Researcher: The target is the pyocin activator protein PrtN from unclassified Roseateles, possibly one domain of it: MSSADVPNSADDAVIAQFLLEKYGSLLGRQALAEVLRFPTPEAFDRHLQRGHLDLPVVKFQGRRGVYVLATDVARYLVRSSRSGEAATA

The starting nanobody, numbered sequentially along its chain: EVQLVESGGGLVQAGESLRLSCAASGSILSFNIVGWYRQPPGKQREGVAAIVRHDYTLYAESVKGRFAISKANAKNTVYLQMNSLRPEDTAVYYCKVLNPDGSYWGQGTQVTVSS

The predicted pose of the binder on its target:
Amino acid sequence: MSSADVPNSADDAVIAQFLLEKYGSLLGRQALAEVLRFPTPEAFDRHLQRGHLDLPVVKFQGRRGVYVLATDVARYLVRSSRSGEAATA
Amino acid sequence: EVQLVESGGGLVQAGESLRLSCAASGSILSFNIVGWYRQPPGKQREGVAAIVRHDYTLYAESVKGRFAISKANAKNTVYLQMNSLRPEDTAVYYCKVLNPDGSYWGQGTQVTVSS
């Protein structure tokens, strides 16, 4: 029998829960810049426009800016840490 | 392989403080995502605090303002400062480190808070 009491859960689900509590289900430019550690929302925008972020963005007709689901932000954070990918600013 | 060793748990009275430490050793390729989790008696494990993107901190609402996560990269150590402890904070506390080859857990440290 293996050690049955060692916790084992998906990292992105726990990080997503933290993000949901702080930002809600969708993160806009300001929140994305904060979480991904860009110095300004404009720096985030430029990085995204250049294709440097593998993030599934959501845009709404009639609204400015882009949004990303909290779960997708969590997955991105975990993926970029595990694969050795790093966002460069 | 990464090995994690938690320390600093124990029995304390409500309102007191504890500081947990988690020392990581082995083939540590990334210390950018680290966290503390806890499993209260008879409940599922829950997230307590995390650092993401090297330096951005996240907290469960139930501990916000009372707990502080930090890390010392040079020592491969993550800490949890727990202030104003309550009986509902009683749990086994686990650290976790996300390394590129997988996530690793410590074996846990018991924190018991009596009123």

Modeller: All structures and effects on binding here are computed, and none has been tested by experiment.

Researcher: The first variant is A50D/V52M/R53L/K96N. In the binder's CDR2, Ala50 touches target Phe18, Val52 meets Ile15 and Leu77, and Arg53 lies against Leu36, Arg37, Leu77 and Ala87. In CDR3, Lys96 forms a salt bridge with target Asp11.

Modeller: It ranks lower and cannot be placed reliably. Putting a charge beside Phe18 or removing the salt bridge could each be costly, but the edits are not separated.

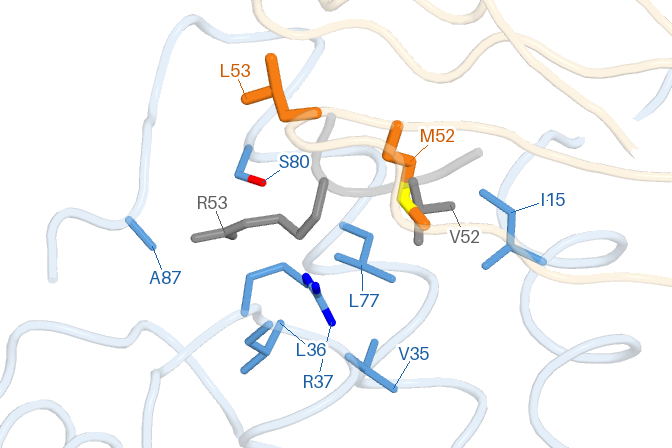
R53L and V52M on the earlier pose near target Ile15, Arg37 and Leu77, with old side chains gray, new ones orange and target residues blue. In every panel, a dashed line is a polar contact in that particular model; some don't hold up in repeat predictions, and the text doesn't count them.

Researcher: What about R53T alone, shortening the arginine that reaches target Leu36 and Arg37?

Modeller: It is predicted to be neutral, and the starting design stays. Its pose is uncertain, so the contacts cannot explain why the shortening is tolerated.

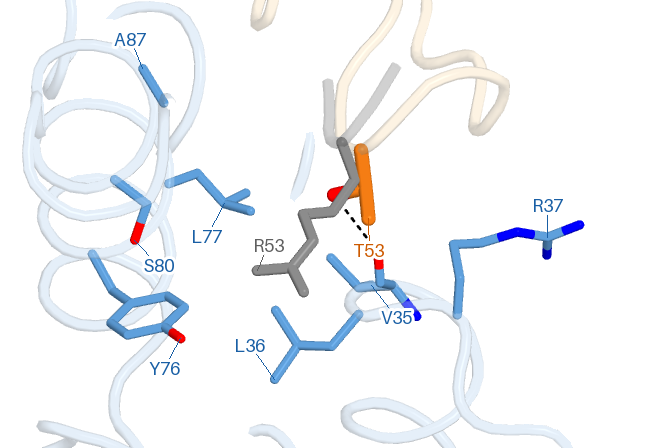
R53T near target Leu36, Arg37 and Leu77.

Researcher: Next is Y59I/L98A. Tyr59 in CDR2 grazes target Phe18 and Glu21, while Leu98 in CDR3 rests against Asp11 and Val78.

Modeller: That is a predicted loss, with no dependable pose. Alanine may leave a gap where leucine sat, though Y59I could also contribute.

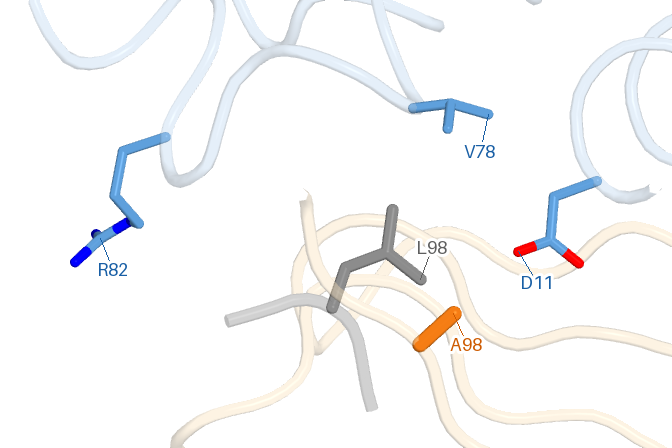
L98A near target Asp11, Val78 and Arg82.

Researcher: And F31G/L98I? It changes the same leucine, plus CDR1's Phe31, which has no consistent target contact.

Modeller: This ranks higher and becomes the running best. The pose shifts: Ile98 keeps leucine's partners, Gly31 brushes target Ser81 and Arg82, and the Val52 contact with Ile15 and Arg53 contact with Ala87 disappear. Glycine may let the loop settle closer, but the edits share the credit.

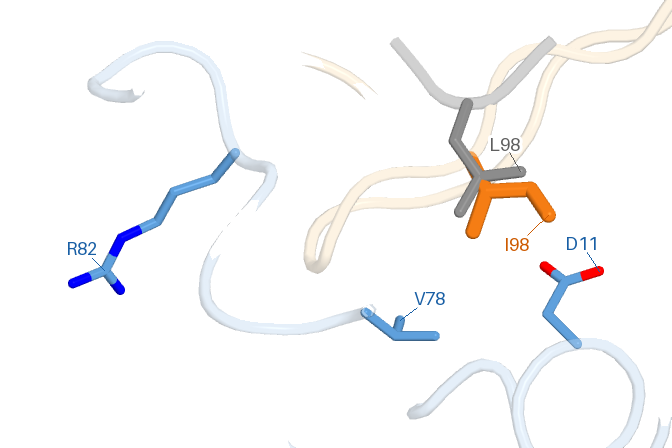
L98I near target Asp11, Val78 and Arg82.

Researcher: P100D replaces a CDR3 proline that now lies against target Arg79 and Arg82.

Modeller: The model finds it less likely to bind and gives no clear pose. An acid might seem suited to those arginines, so the contacts leave this unexplained.

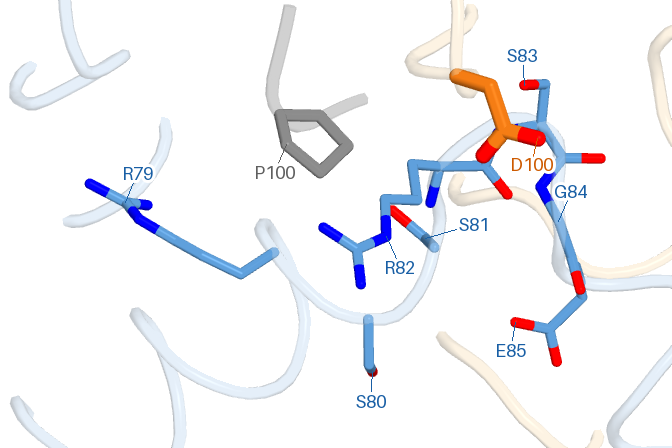
P100D on the earlier pose near target Arg79, Ser81 and Arg82.

Researcher: How does Y59F/D101E fare? Tyr59 skims target Phe18 and Glu21, and CDR3's Asp101 skims Ala4 and Asp5.

Modeller: The ranking is essentially unchanged, so neither edit is kept. Phe59 makes the same light contacts and Glu101 makes no lasting ones, suggesting that the hydroxyl and the acid's length matter little.

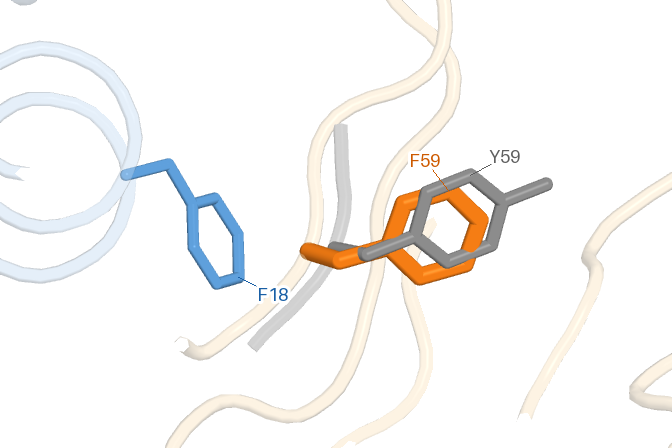
Y59F near target Phe18.

Researcher: Consider N32D/N99S/P100A/S103D. CDR1's Asn32 lightly touches target Ser81 and Arg82. In CDR3, Asn99 grazes Val78 and Ser81, Pro100 meets Arg79 and Arg82, and Ser103 hydrogen-bonds to Asp11.

Modeller: A predicted gain makes this the running best. Asp103 forms a salt bridge with Arg82, despite sitting near the like-charged Asp11. Ala100 makes a backbone-to-backbone hydrogen bond with Ser81, plausibly using the amide hydrogen that proline lacks. Asp32 and Ser99 touch only lightly. Elsewhere, Gly31's backbone bonds to Ser81 and Ile98 reaches Arg82, while Arg53 loses a hydrogen bond to Ser80. No single edit can be credited.

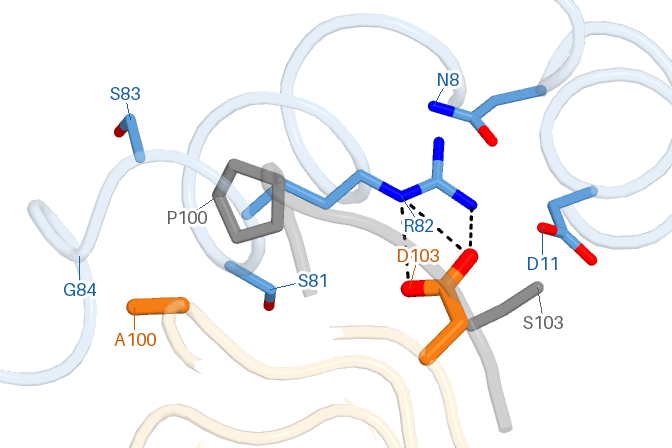
P100A and S103D near target Asp11, Ser81 and Arg82, with the old binder laid onto the new pose.

Researcher: Then comes G31T/V52S/D55V/D103N. Gly31 bonds to target Ser81, Val52 touches Leu77, and CDR2's Asp55 and CDR3's Asp103 pair with Arg37 and Arg82, respectively.

Modeller: The predicted loss is large, and the placement is unresolved. Neutralizing the acids that face these arginines is a plausible cause, as is crowding at position 31.

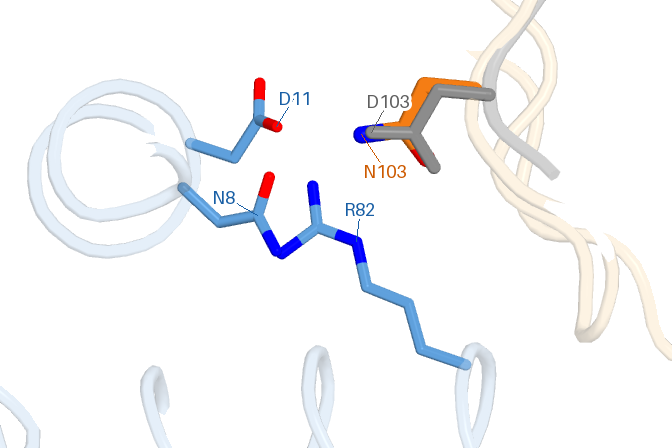
D103N on the earlier pose near target Asp11 and Arg82.

Researcher: Y56V replaces a CDR2 tyrosine that hydrogen-bonds to target Lys22 and Tyr23 and contacts Glu34, Val35 and Arg37.

Modeller: It is predicted to be beneficial and becomes the running best. Val56 keeps only Val35 and Arg37, but the backbone of binder Thr57 now bonds to Lys22, and Arg53 bonds to the backbone of target Leu36. Framework Glu61 loses its backbone bond to Glu21. The smaller side chain may let CDR2 seat better, outweighing the lost bonds.

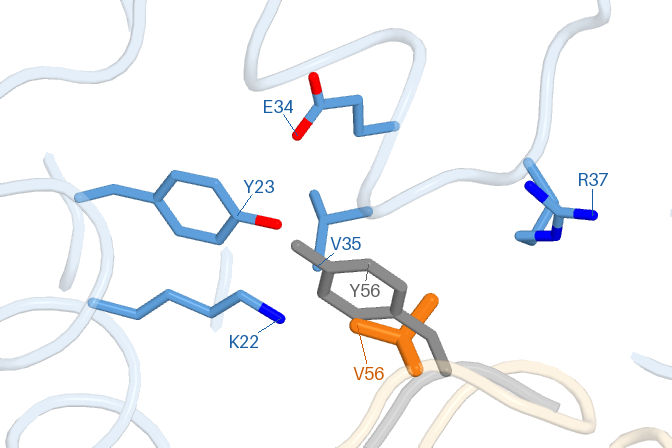
Y56V near target Lys22, Tyr23, Val35 and Arg37.

Researcher: What about S30A/R53E/Y59F/S99W? Arg53 holds that Leu36 bond and touches target Arg37, Leu77 and Ala86. CDR1's Ser30 only brushes Ala87, as Tyr59 does Phe18 and Glu21, and Ser99 does Ser81 and Arg82.

Modeller: It ranks far lower, without a trustworthy pose. Glutamate cannot donate arginine's hydrogen bond, and tryptophan may be too bulky at 99. Either could be responsible.

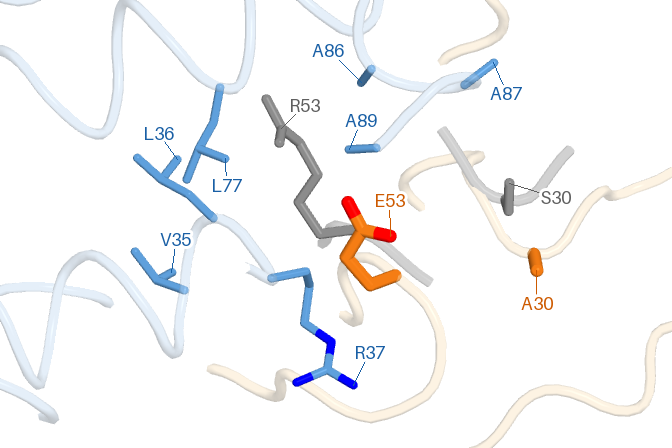
R53E and S30A on the earlier pose near target Leu36, Arg37 and Ala87.

Researcher: In G31S/D32N/I33V/L58I, Gly31 and Asp32 adjoin target Ser81. CDR1's Ile33 covers Leu77, Val78 and Ser81, and CDR2's Leu58 covers Phe18, Leu19 and Lys22.

Modeller: Conservative as they look, together they are predicted to be strongly deleterious. No pose is well supported, but the hydrophobic patches may depend on precise side-chain shapes.

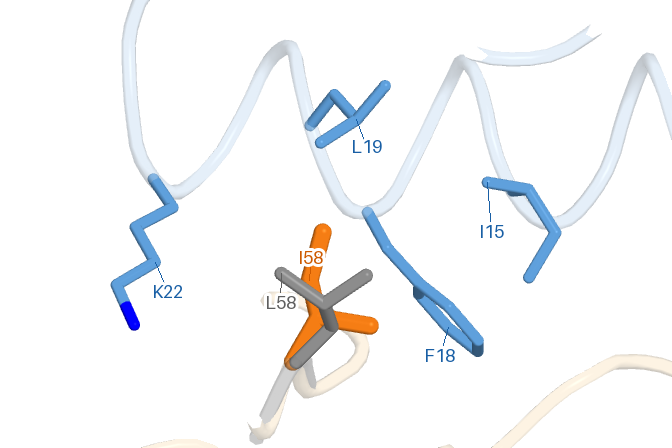
L58I on the earlier pose near target Phe18, Leu19 and Lys22.

Researcher: K96L/D103R changes the residues forming salt bridges with target Asp11 and Arg82. Each also sits near a like charge, Lys96 by Arg82 and Asp103 by Asp11.

Modeller: The variant is much less likely to bind, by the model, and its position is uncertain. The original pairings probably outweigh those repulsions, and Arg103 would face another arginine.

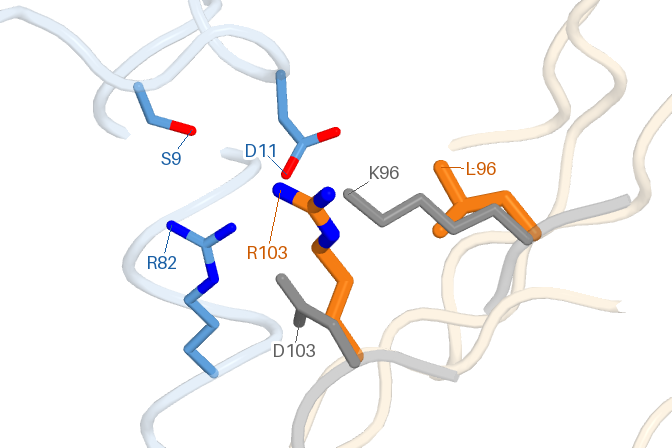
D103R and K96L on the earlier pose near target Asp11 and Arg82.

Researcher: And G31T/A50H/Y59K/S99V? Gly31 bonds to target Ser81, which Ser99 grazes. Ala50 rests on Phe18, which Tyr59 grazes.

Modeller: This gives a large predicted loss and no reliable structure. Three small residues grow at once, so crowding is a reasonable guess.

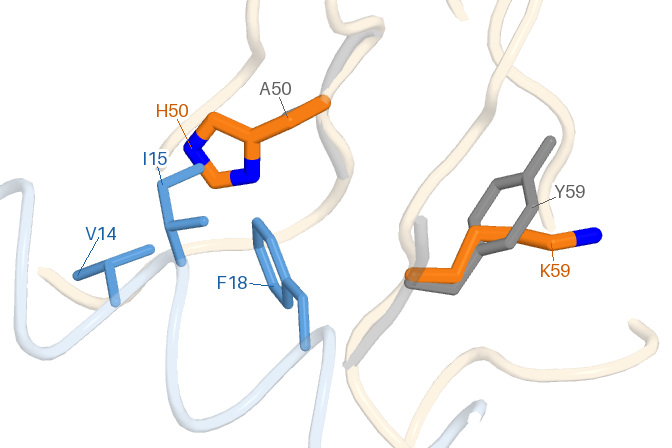
A50H and Y59K on the earlier pose near target Val14, Ile15 and Phe18.

Researcher: R53N changes only the arginine spanning target Leu36, Arg37, Leu77 and Ala86.

Modeller: It ranks lower. Asn53 bonds to the backbone of Val35 and touches Arg37, but no longer reaches the others. Binder His54 gains contact with Arg37 while Val56 loses it. Arginine's reach may matter in this pose, although threonine was neutral in the starting design.

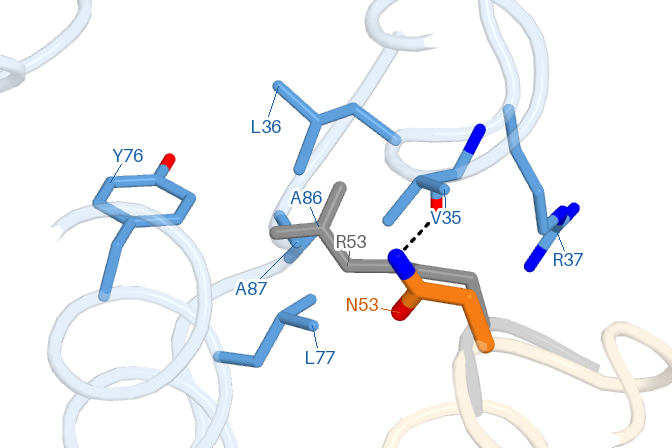
R53N near target Val35, Leu36, Arg37 and Leu77.

Researcher: G31F restores the original phenylalanine in place of the glycine whose backbone bonds to target Ser81.

Modeller: The edit is predicted to be strongly deleterious. Phe31 finds no stable partner, and the bond is gone. Asp32 leans on Ser81, and Arg53 bonds to Ser80 but stops resting against Leu36. Glycine's flexibility or small size probably allows the backbone to approach Ser81.

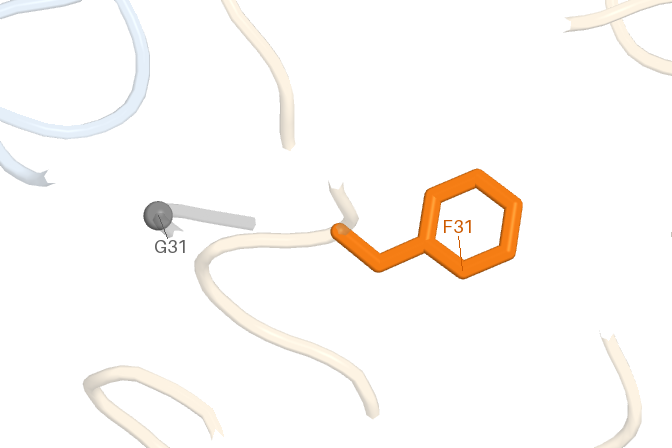
G31F with the old binder laid onto the new pose, and no target residue close enough to draw.

Researcher: What does I33V do alone, where isoleucine meets target Leu77, Val78 and Ser81?

Modeller: It brings a large predicted loss. Val33 only skims Ile15, Leu77 and Ser81, suggesting that isoleucine's extra carbon is needed to fill the space against this helix.

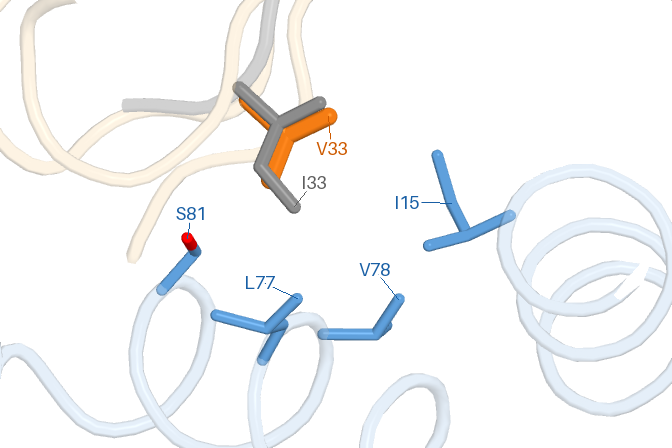
I33V near target Ile15, Leu77, Val78 and Ser81.

Researcher: Next is G31S/D32S/T57S/D103E. Gly31 bonds to target Ser81 and Asp32 brushes it, Thr57's backbone bonds to Lys22, and Asp103 pairs with Arg82.

Modeller: This ranks far lower. Ser57 keeps its bond, Glu103 keeps the salt bridge and adds target Pro7, and Glu61 regains its bond to Glu21. Ser31 and Ser32, however, merely graze Ser81. Losing the backbone bond at 31 is the likeliest cause, consistent with G31F, though it is not isolated here.

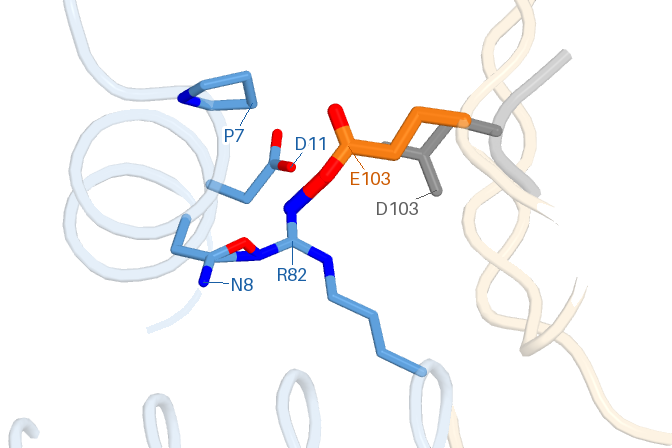
D103E near target Pro7, Asp11 and Arg82.

Researcher: S99Y replaces a serine in light contact with target Ser81 and Arg82.

Modeller: Binding is much less likely by the model, which cannot settle on a pose. There may be little room here, as the variants containing tryptophan or valine at 99 also suggest.

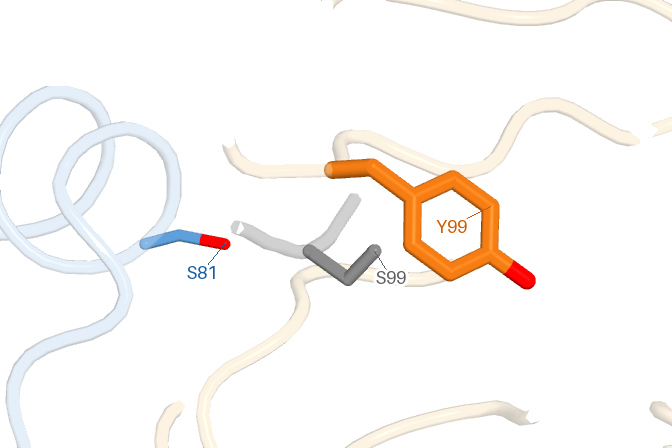
S99Y near target Ser81.

Researcher: What about S30I/I33M/A50F/A100D? Ser30 skims target Ala87, Ile33 covers Leu77, Val78 and Ser81, Ala50 touches Phe18, and Ala100 bonds to Ser81's backbone.

Modeller: That is a predicted loss. Met33 keeps isoleucine's partners, Asp100 retains the backbone bond and adds Gly84, Phe50 meets Ile15 instead of Phe18, and Ile30 has no steady partner. Asp32 gains a bond to Ser81 and Glu61 one to Glu21, but Gly31 loses its own. That loss may contribute, although the edits cannot be disentangled.

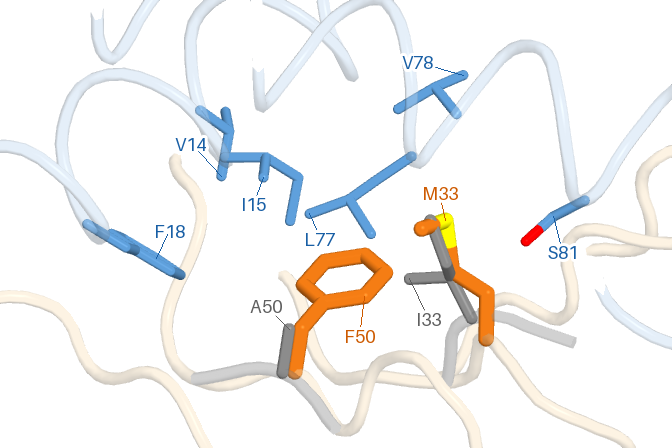
I33M and A50F near target Ile15, Phe18, Leu77 and Ser81.

Researcher: Which design is best overall?

Modeller: The one carrying F31G/N32D/Y56V/L98I/N99S/P100A/S103D ranks far higher than the start, with a moderately confident predicted interface: EVQLVESGGGLVQAGESLRLSCAASGSILSGDIVGWYRQPPGKQREGVAAIVRHDVTLYAESVKGRFAISKANAKNTVYLQMNSLRPEDTAVYYCKVISADGDYWGQGTQVTVSS

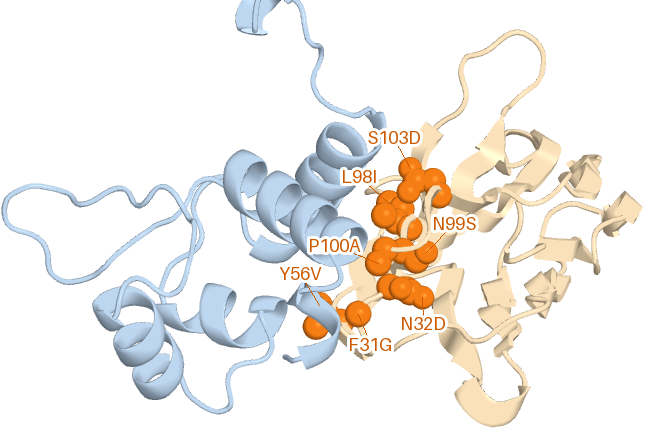
The final complex, with the target pale blue, the binder pale orange and side chains differing from the start as orange spheres.

Researcher: What does this target want from a binder?

Modeller: The predictions favor a close fit around target Ser81, with backbone hydrogen bonds from binder Gly31 and Ala100, a small residue at 99, and Ile33 filling the space against Leu77 and Val78. Single edits give the clearest support for Gly31, Ile33 and Ser99.

In CDR2, they favor compact Val56 against target Val35 and Arg37, and long Arg53 reaching Leu36. Binder Ala50 and Leu58 provide nonpolar cover for Phe18, and Ile98 lies against Asp11 and Arg82. Complementary charges complete the modelled interface: binder Asp55 with target Arg37, Lys96 with Asp11, Asp103 with Arg82, and framework Lys64 with Glu21. The evidence for these is weaker, since they change only in combinations or not at all.

The predictions argue against replacing Gly31, adding bulk at 99, shortening Ile33, putting aspartate at 100, or removing the charges at 96 and 103.